# Tuning a nanobody against an LprI-like domain

A glutamate on one of the target's helices is the most distinctive residue of this site: the starting nanobody surrounded it with arginines, a tyrosine and hydrophobic side chains. The target is a lysozyme inhibitor LprI-like N-terminal domain-containing protein, possibly just one domain of it. All structures and outcomes here were computed, so they predict binding rather than measure it.

Target sequence: MRERTMRLPLMLAGMLLAATATPVAAQDCGKATTQSALNACAADGLREVDVALNDFYGRIMDRLRQNQPARQALQESQRAWIRFRDAECAFATINSQDGSIAPMLVAQCRQRLTSLRVSQLRDYLHCSEGDLSCPVPAEP

Starting nanobody: DVQLQASGGGSVQAGGSLRLSCVASQNIFSFFFMGWYRQVPGSQRERVALITVHYTEYAGSVEGRFTISRDNAKNSIYLQMNNLKPEDSAVYYCRAYNLGNYWGQGTQVTVSS

Predicted structure:
């Protein structure tokens, strides 16, 4: 049976638009030796964590299906986070922006921040019942 | 300490099918993603398929022929490989990621023309 792909309805769909150019040959970054291969490998690593981000975001949105204000707040939080990630990584890589290494460094920076965001979203899925500091209800 | 055990490789004629299995030593629901990767000697390892709780993705070269799936109760993922071609011959590896990066041992797939 073919698994159904669940699409996030909002801004995370835009994060998947870059999927059209992912080189298949760049998965083993330990053996990549050219800058072009290293750039492709880094882009692929970012793509992997973007898929996970969309998955965790969708899990939380499902739990919030009966709480529209919380869904809206999460959407705004995620939009702000994407703007932060992209701006931070532009700043972090400013000294390489004209070099052939720049795509690799930007993708690696974005991958790190995205992995941390996935971890934050995972934490929301594991809140204790009655925890007022957590906006996501426990699994029924 | 996560261990992944891949199995199901073997030899098959072109057009045939194989099913790979990967069993994790822990609950797979907690990984950010899992996937299947393959490597031909002298080439870079490539991602074949990736799976999360809600999403799957495939390399273009295998889309429509391969299906990744998961069984949380068995802590396993699978790769159903149909209409196999000689260029699918490789060592196949499973992977899990949750900030830790875990690889299984390879399982050889050989497709003869």
């Amino acid at each position: 049976m073919r698994e159904r792909t669940m699409r996030l309805p909002l801004m995370l769909a835009g994060m998947l638009l870059a999927a059209t150019a992912t080189p298949v040959a760049a998965q083993d970054c330990g053996k990549a030796t050219t800058q072009s291969a290293l750039n492709a490998c880094a882009a692929d690593g970012l793509r992997e964590v973007d898929v996970a981000l969309n998955d965790f975001y969708g899990r939380i949105m499902d739990r919030l299906r009966q709480n529209q204000p919380a869904r809206q707040a999460l959407q705004e939080s995620q939009r702000a986070w994407i703007r932060f990630r992209d701006a931070e990584c532009a700043f972090a890589t400013i000294n390489s922006q004209d070099g052939s290494i720049a795509p690799m460094l930007v993708a690696q920076c974005r991958q790190r921040l995205t992995s941390l965001r996935v971890s934050q979203l995972r934490d929301y899925l594991h809140c204790s019942e009655g925890d007022l500091s957590c906006p996501v209800p426990a699994e029924p | 300490d996560v261990q992944l055990q891949a199995s199901g490789g073997g030899s098959v004629q072109a057009g045939g099918s194989l099913r790979l299995s990967c069993v994790a030593s822990q609950n797979i629901f907690s990984f950010f993603f899992m996937g299947w990767y393959r490597q031909v000697p002298g080439s870079q390892r490539e991602r074949v398929a990736l799976i999360t709780v809600h999403y799957t993705e495939y390399a273009g070269s295998v889309e429509g022929r391969f299906t990744i799936s998961r069984d949380n109760a068995k802590n396993s993922i699978y790769l159903q490989m149909n209409n196999l071609k000689p260029e699918d011959s490789a060592v196949y590896y499973c992977r899990a990621y949750n900030l830790g990066n875990y690889w299984g041992q390879g399982t050889q797939v050989t497709v003869s023309s």

Numbering is sequential along each chain, with no antibody scheme. Substitutions are always in the nanobody, and each trial was built on the running best and compared with it.

## Trial 1: S to D at position 30, V to R at position 53

S30 in CDR1 had no steady contact, while V53 in CDR2 rested against target R59. Predicted affinity fell sharply, and no reliable pose emerged. An arginine beside R59 may have caused charge repulsion.

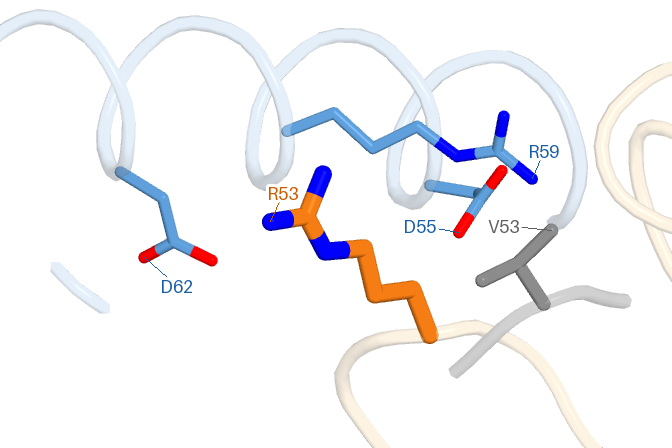
V to R at position 53 near target D55, R59 and D62, with the old side chain gray, the new one orange and target residues blue. The close-ups each come from a single predicted structure, whose polar contacts are dashed; a bond that most other predictions lack is treated as absent in the text.

## Trial 2: F to L at position 31, V to R at position 53

F31 in CDR1 only grazed target F56, and V53 lay against target R59. This pair also ranked far worse, with no dependable placement. R53, common to both trials, was the likelier cause.

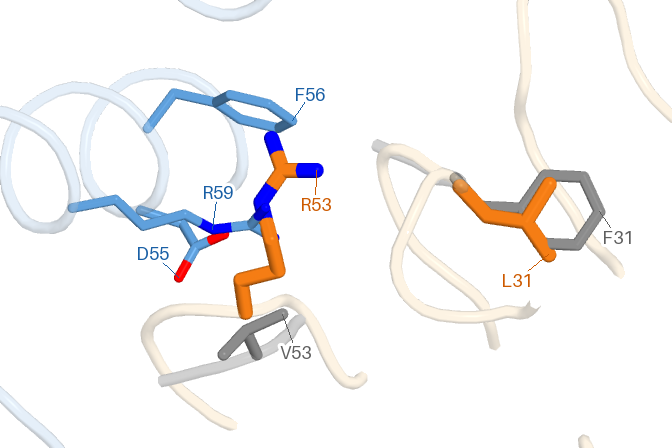
Substitutions at 31 and 53, overlaid on the earlier pose, with target D55, F56 and R59.

## Trial 3: F to S at position 29, H to R at position 54

F29 in CDR1 brushed target R59. H54 in CDR2 leaned on R59 and hydrogen-bonded to target D55. Predicted affinity rose, and both substitutions entered the running best.

In a shifted pose, S29 made no steady contact. R54 kept the backbone bond to D55, lay along target D55, G58 and R59, and formed a salt bridge with target D62. Arginine's reach to that carboxylate plausibly helped, though it was not tested alone.

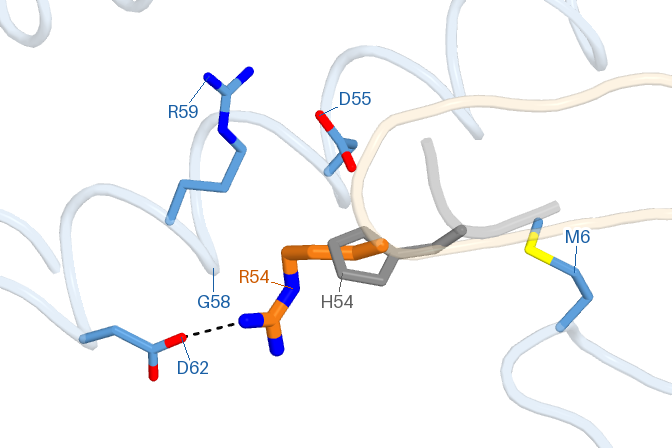
H to R at position 54, with target D55, G58, R59 and D62.

## Trial 4: F to L at position 33, Y to A at position 58

F33 in CDR1 sat against target E48, while Y58 in CDR2 had no steady partner. The calculation strongly disfavored the pair. L33 still touched E48, but the pose moved and nanobody L50 lost target E48 and V51. Removing either ring may have weakened support for the binding surface.

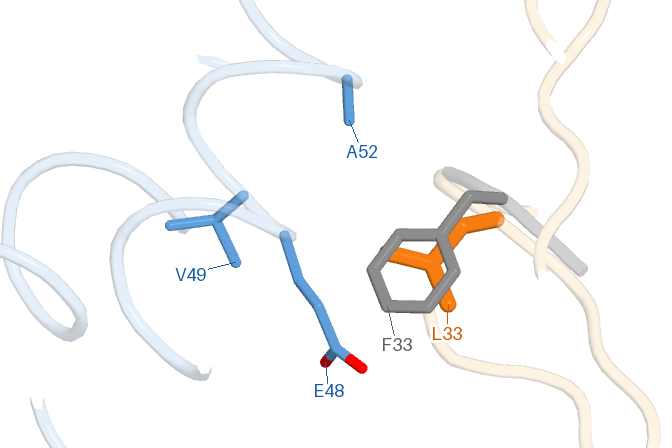
F to L at position 33, with target E48, V49 and A52.

## Trial 5: F to V at position 33, Y to W at position 55

F33 contacted target E48, and Y55 in CDR2 covered target V51, N54 and D55. The variant badly underperformed in silico and could not be placed reliably. Valine may have left a gap, or tryptophan may have crowded the helix.

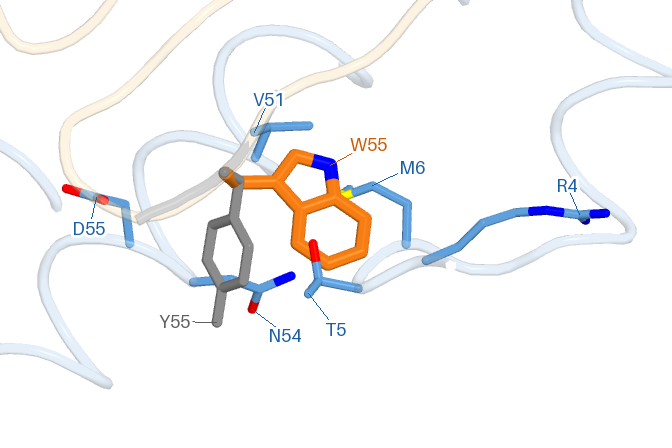
Y to W at position 55, overlaid on the earlier pose, with target V51, N54 and D55.

## Trial 6: R to S at position 54, Y to I at position 58

R54 reached from target D55 to D62, while Y58 made no lasting contact. Predicted affinity decreased steeply. S54 hydrogen-bonded to D55 but gave up G58, R59 and the D62 salt bridge, and the pose shifted. Serine was probably too short, though losing Y58 may also have mattered.

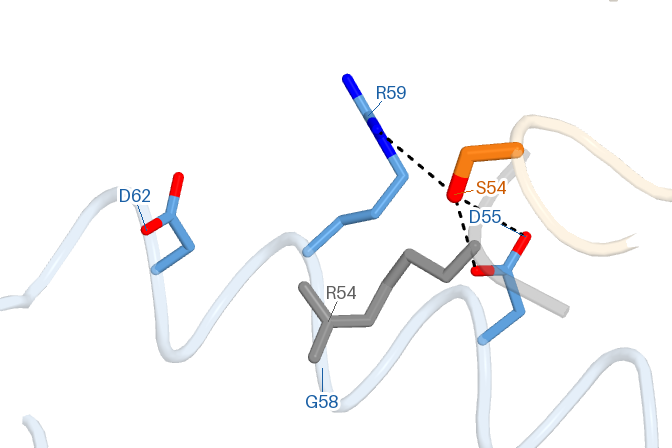
R to S at position 54, with target D55, G58, R59 and D62.

## Trial 7: F to I at position 33, Y to S at position 58

F33 met target E48, and Y58 had no steady partner. The result ranked far worse. I33 actually touched more of the target (E48, V49 and A52), although nanobody L50 lost target V51 and Y55 lost target N54. Every variant lacking Y58 fared poorly, hinting that it supports the nanobody's own structure.

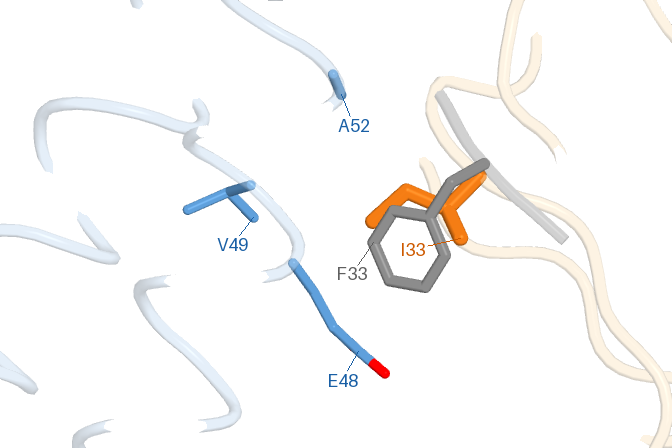
F to I at position 33, with target E48, V49 and A52.

## Trial 8: F to L at position 32, N to H at position 101

F32 in CDR1 spanned target S115, V118, S119 and R122, while N101 in CDR3 had no steady contact. Predicted affinity fell. As the pose moved, L32 kept V118 and R122 and gained target F56 but lost both serines, and H101 reached target A26. A flat ring may cover this patch better than leucine does.

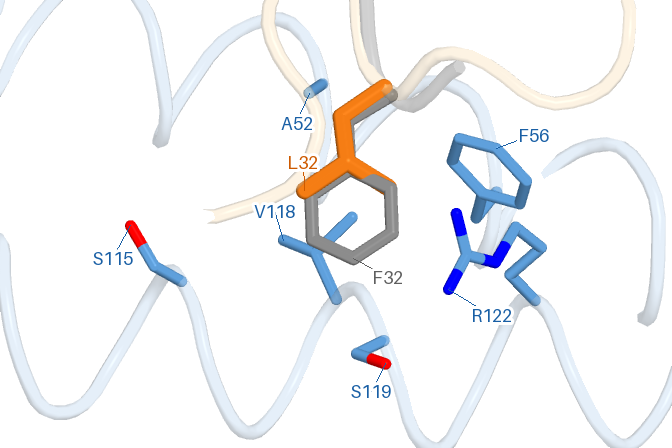
F to L at position 32, with target F56, S115, V118, S119 and R122.

## Trial 9: T to H at position 52, R to F at position 54

T52 in CDR2 and the backbone of R54 hydrogen-bonded to target D55, and R54 paired with target D62. The calculation heavily disfavored the variant and found no trustworthy pose. Phenylalanine cannot form a salt bridge, and histidine may have been too bulky beside D55.

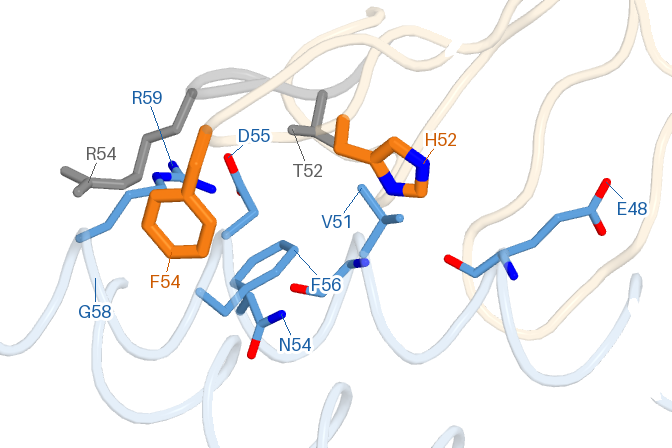
Substitutions at 52 and 54, overlaid on the earlier pose, with target D55, G58 and R59.

## Trial 10: F to V at position 33, V to F at position 53

F33 touched target E48, while V53 rested on target R59 and bonded through its backbone to target D55. The variant underperformed in silico. Both new residues kept those contacts, but the pose shifted and nanobody R47 and L50 lost packing against E48. The smaller V33 may have loosened that cluster. The milder loss than in trial 5 suggests that W55 added to the damage there.

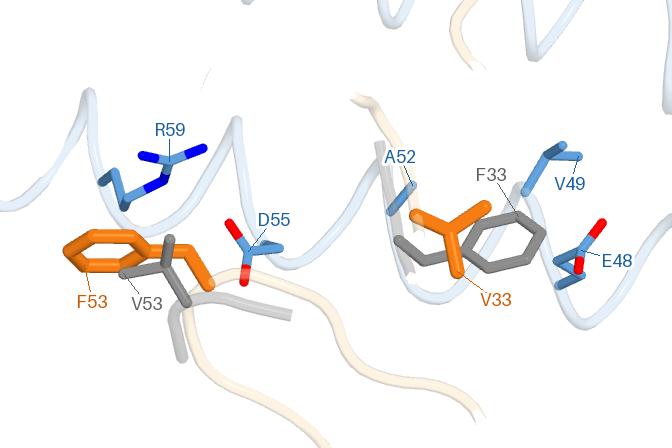
Substitutions at 33 and 53, with target E48, D55 and R59.

## Trial 11: R to P at position 95, N to Y at position 98

In CDR3, R95 formed a salt bridge with target E48, and N98 grazed target R122. Predicted affinity fell a long way, with no credible pose. Proline removed the charge and may have distorted the loop's base, though Y98 could share the blame.

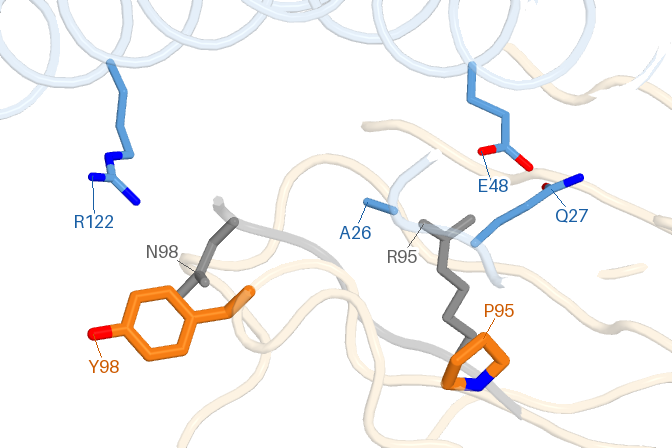
Substitutions at 95 and 98, overlaid on the earlier pose, with target E48 and R122.

## Trial 12: S to D at position 30, F to L at position 31

By now the backbone of S30 bonded to target R122, while F31 still skimmed target F56. Predicted affinity increased, and the pair joined the running best.

D30 kept the R122 bond and added packing and a hydrogen bond with target H126, a reasonable partner for a carboxylate. L31 remained marginal. Nearby, nanobody S29 gained a backbone bond to target R59, and F32 traded target R122 for A52. Either substitution could have driven the gain, and their success here further implicates R53 in trials 1 and 2.

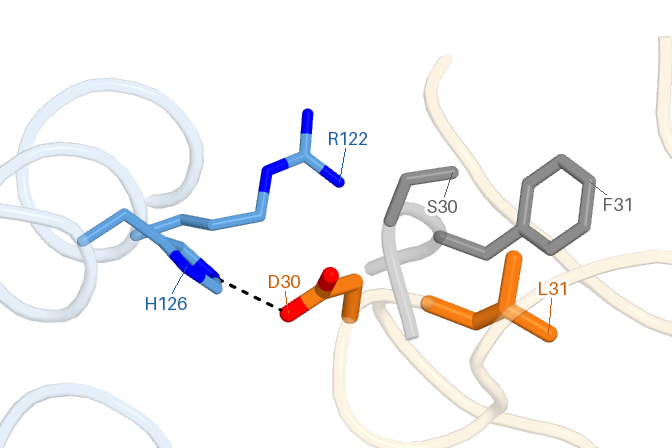
Substitutions at 30 and 31, with target R122 and H126.

## Trial 13: F to M at position 33, T to S at position 56

F33 lay on target E48, and T56 in CDR2 had no steady contact. This design ranked far worse and lacked a reliable pose. Flexible methionine may replace a rigid ring poorly, though S56 was not tested separately.

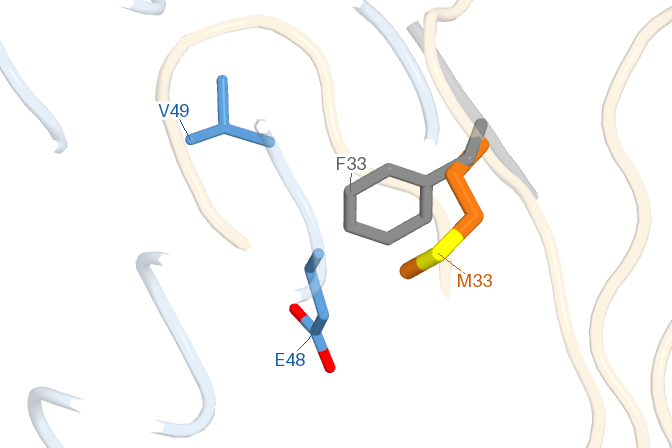
F to M at position 33, with target E48 and V49.

## Trial 14: D to S at position 30, L to G at position 99

D30 engaged target R122 and H126, and L99 in CDR3 touched target S115. Predicted affinity was about level, so the running best stayed. S30 kept only the R122 backbone bond, and G99 lost contact. The lost contacts were perhaps minor, or offset by new framework contacts with target Q27 and D28 in the shifted pose.

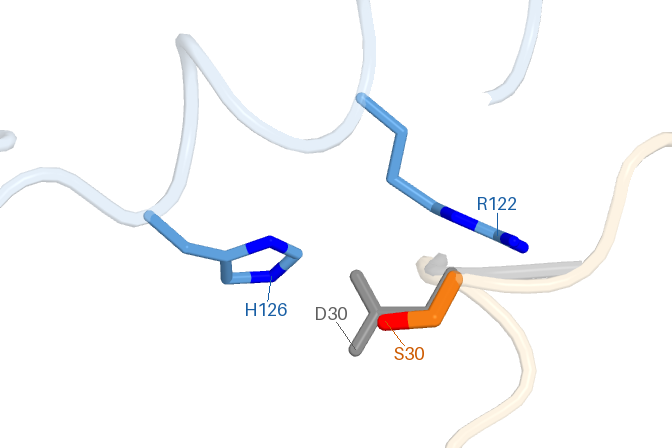
D to S at position 30, with target R122 and H126.

## Trial 15: E to D at position 57, L to T at position 99

E57 in CDR2 formed a salt bridge with target R47, and L99 met target S115. The variant underperformed by a wide margin in silico. The pose moved, D57 lost the bridge, and T99 only brushed target S119. Since glycine had been tolerated at 99, aspartate's shorter reach was the likelier problem.

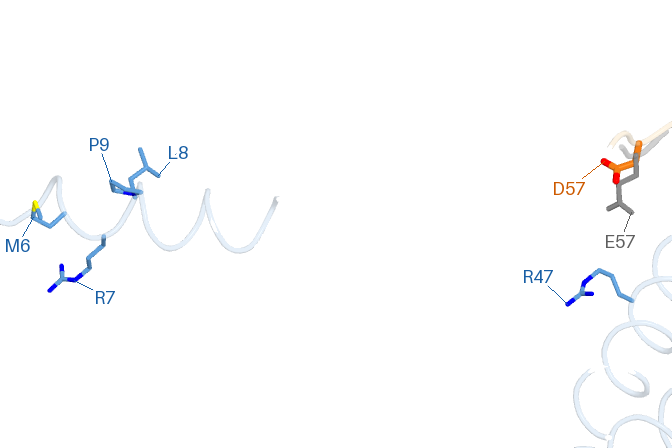
E to D at position 57, with target R47.

## Trial 16: T to I at position 56, L to A at position 99

T56 had no steady partner, and L99 rested on target S115. The ranking was essentially unchanged, and neither substitution was kept. I56 and A99 made no lasting contact, again suggesting that L99 contributed little.

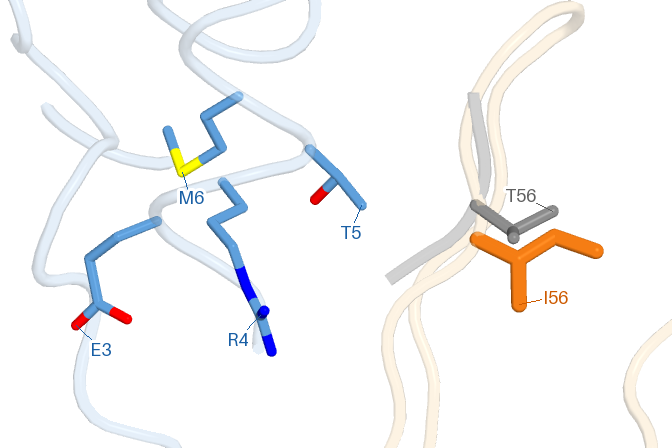
T to I at position 56, with target E3, R4, T5 and M6.

## Trial 17: R to N at position 54, Y to E at position 55

R54 paired with target D62, and Y55 covered target V51, N54 and D55. Predicted affinity decreased greatly, and no pose was dependable. Asparagine removed the positive charge, while glutamate put a negative one near D55, probably a poor match for this acidic stretch.

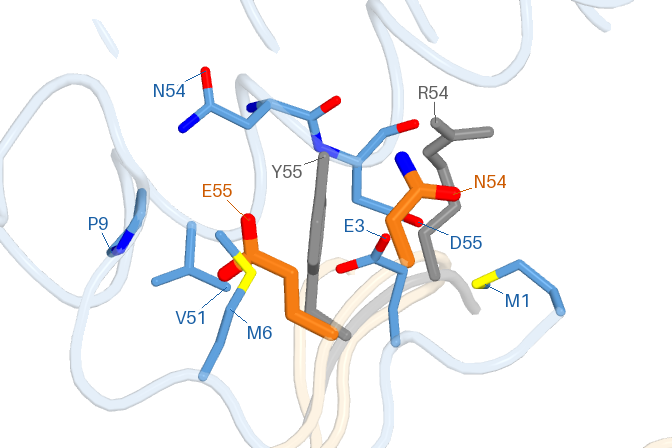
Substitutions at 54 and 55, overlaid on the earlier pose, with target V51, N54 and D55.

## The final design and what the target wants

The overall best came from trial 12 and carried S29, D30, L31 and R54. It ranked far better than the start, with a confidently predicted interface.

Final nanobody: DVQLQASGGGSVQAGGSLRLSCVASQNISDLFFMGWYRQVPGSQRERVALITVRYTEYAGSVEGRFTISRDNAKNSIYLQMNNLKPEDSAVYYCRAYNLGNYWGQGTQVTVSS

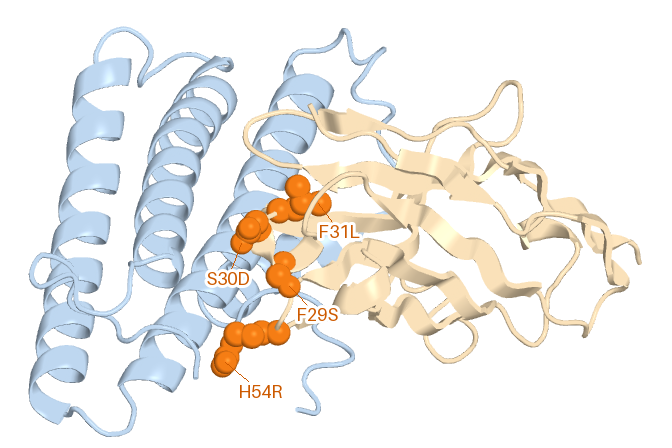
The final complex, target pale blue and nanobody pale orange, with side chains that differ from the start as orange spheres.

Because substitutions came in pairs, single-position preferences are inferences. Around target E48, the predictions favor the nanobody's existing cluster: positive R47 and R95, hydrogen-bonding Y37, and hydrophobic F33 and L50. Along the same helix, they favor small T52 and V53 at target D55, tyrosine at 55, a long arginine at 54 to reach target D62, and a full-length glutamate at 57 to reach target R47.

Phenylalanine at 32 appears to suit target S115 and V118. Aspartate at 30 fits near target H126 but seems optional, and position 99 tolerated small residues. The predictions argue against arginine at 53, an acid or tryptophan at 55, proline at 95, and replacing F33 or Y58, even though Y58 made no steady contact with the target.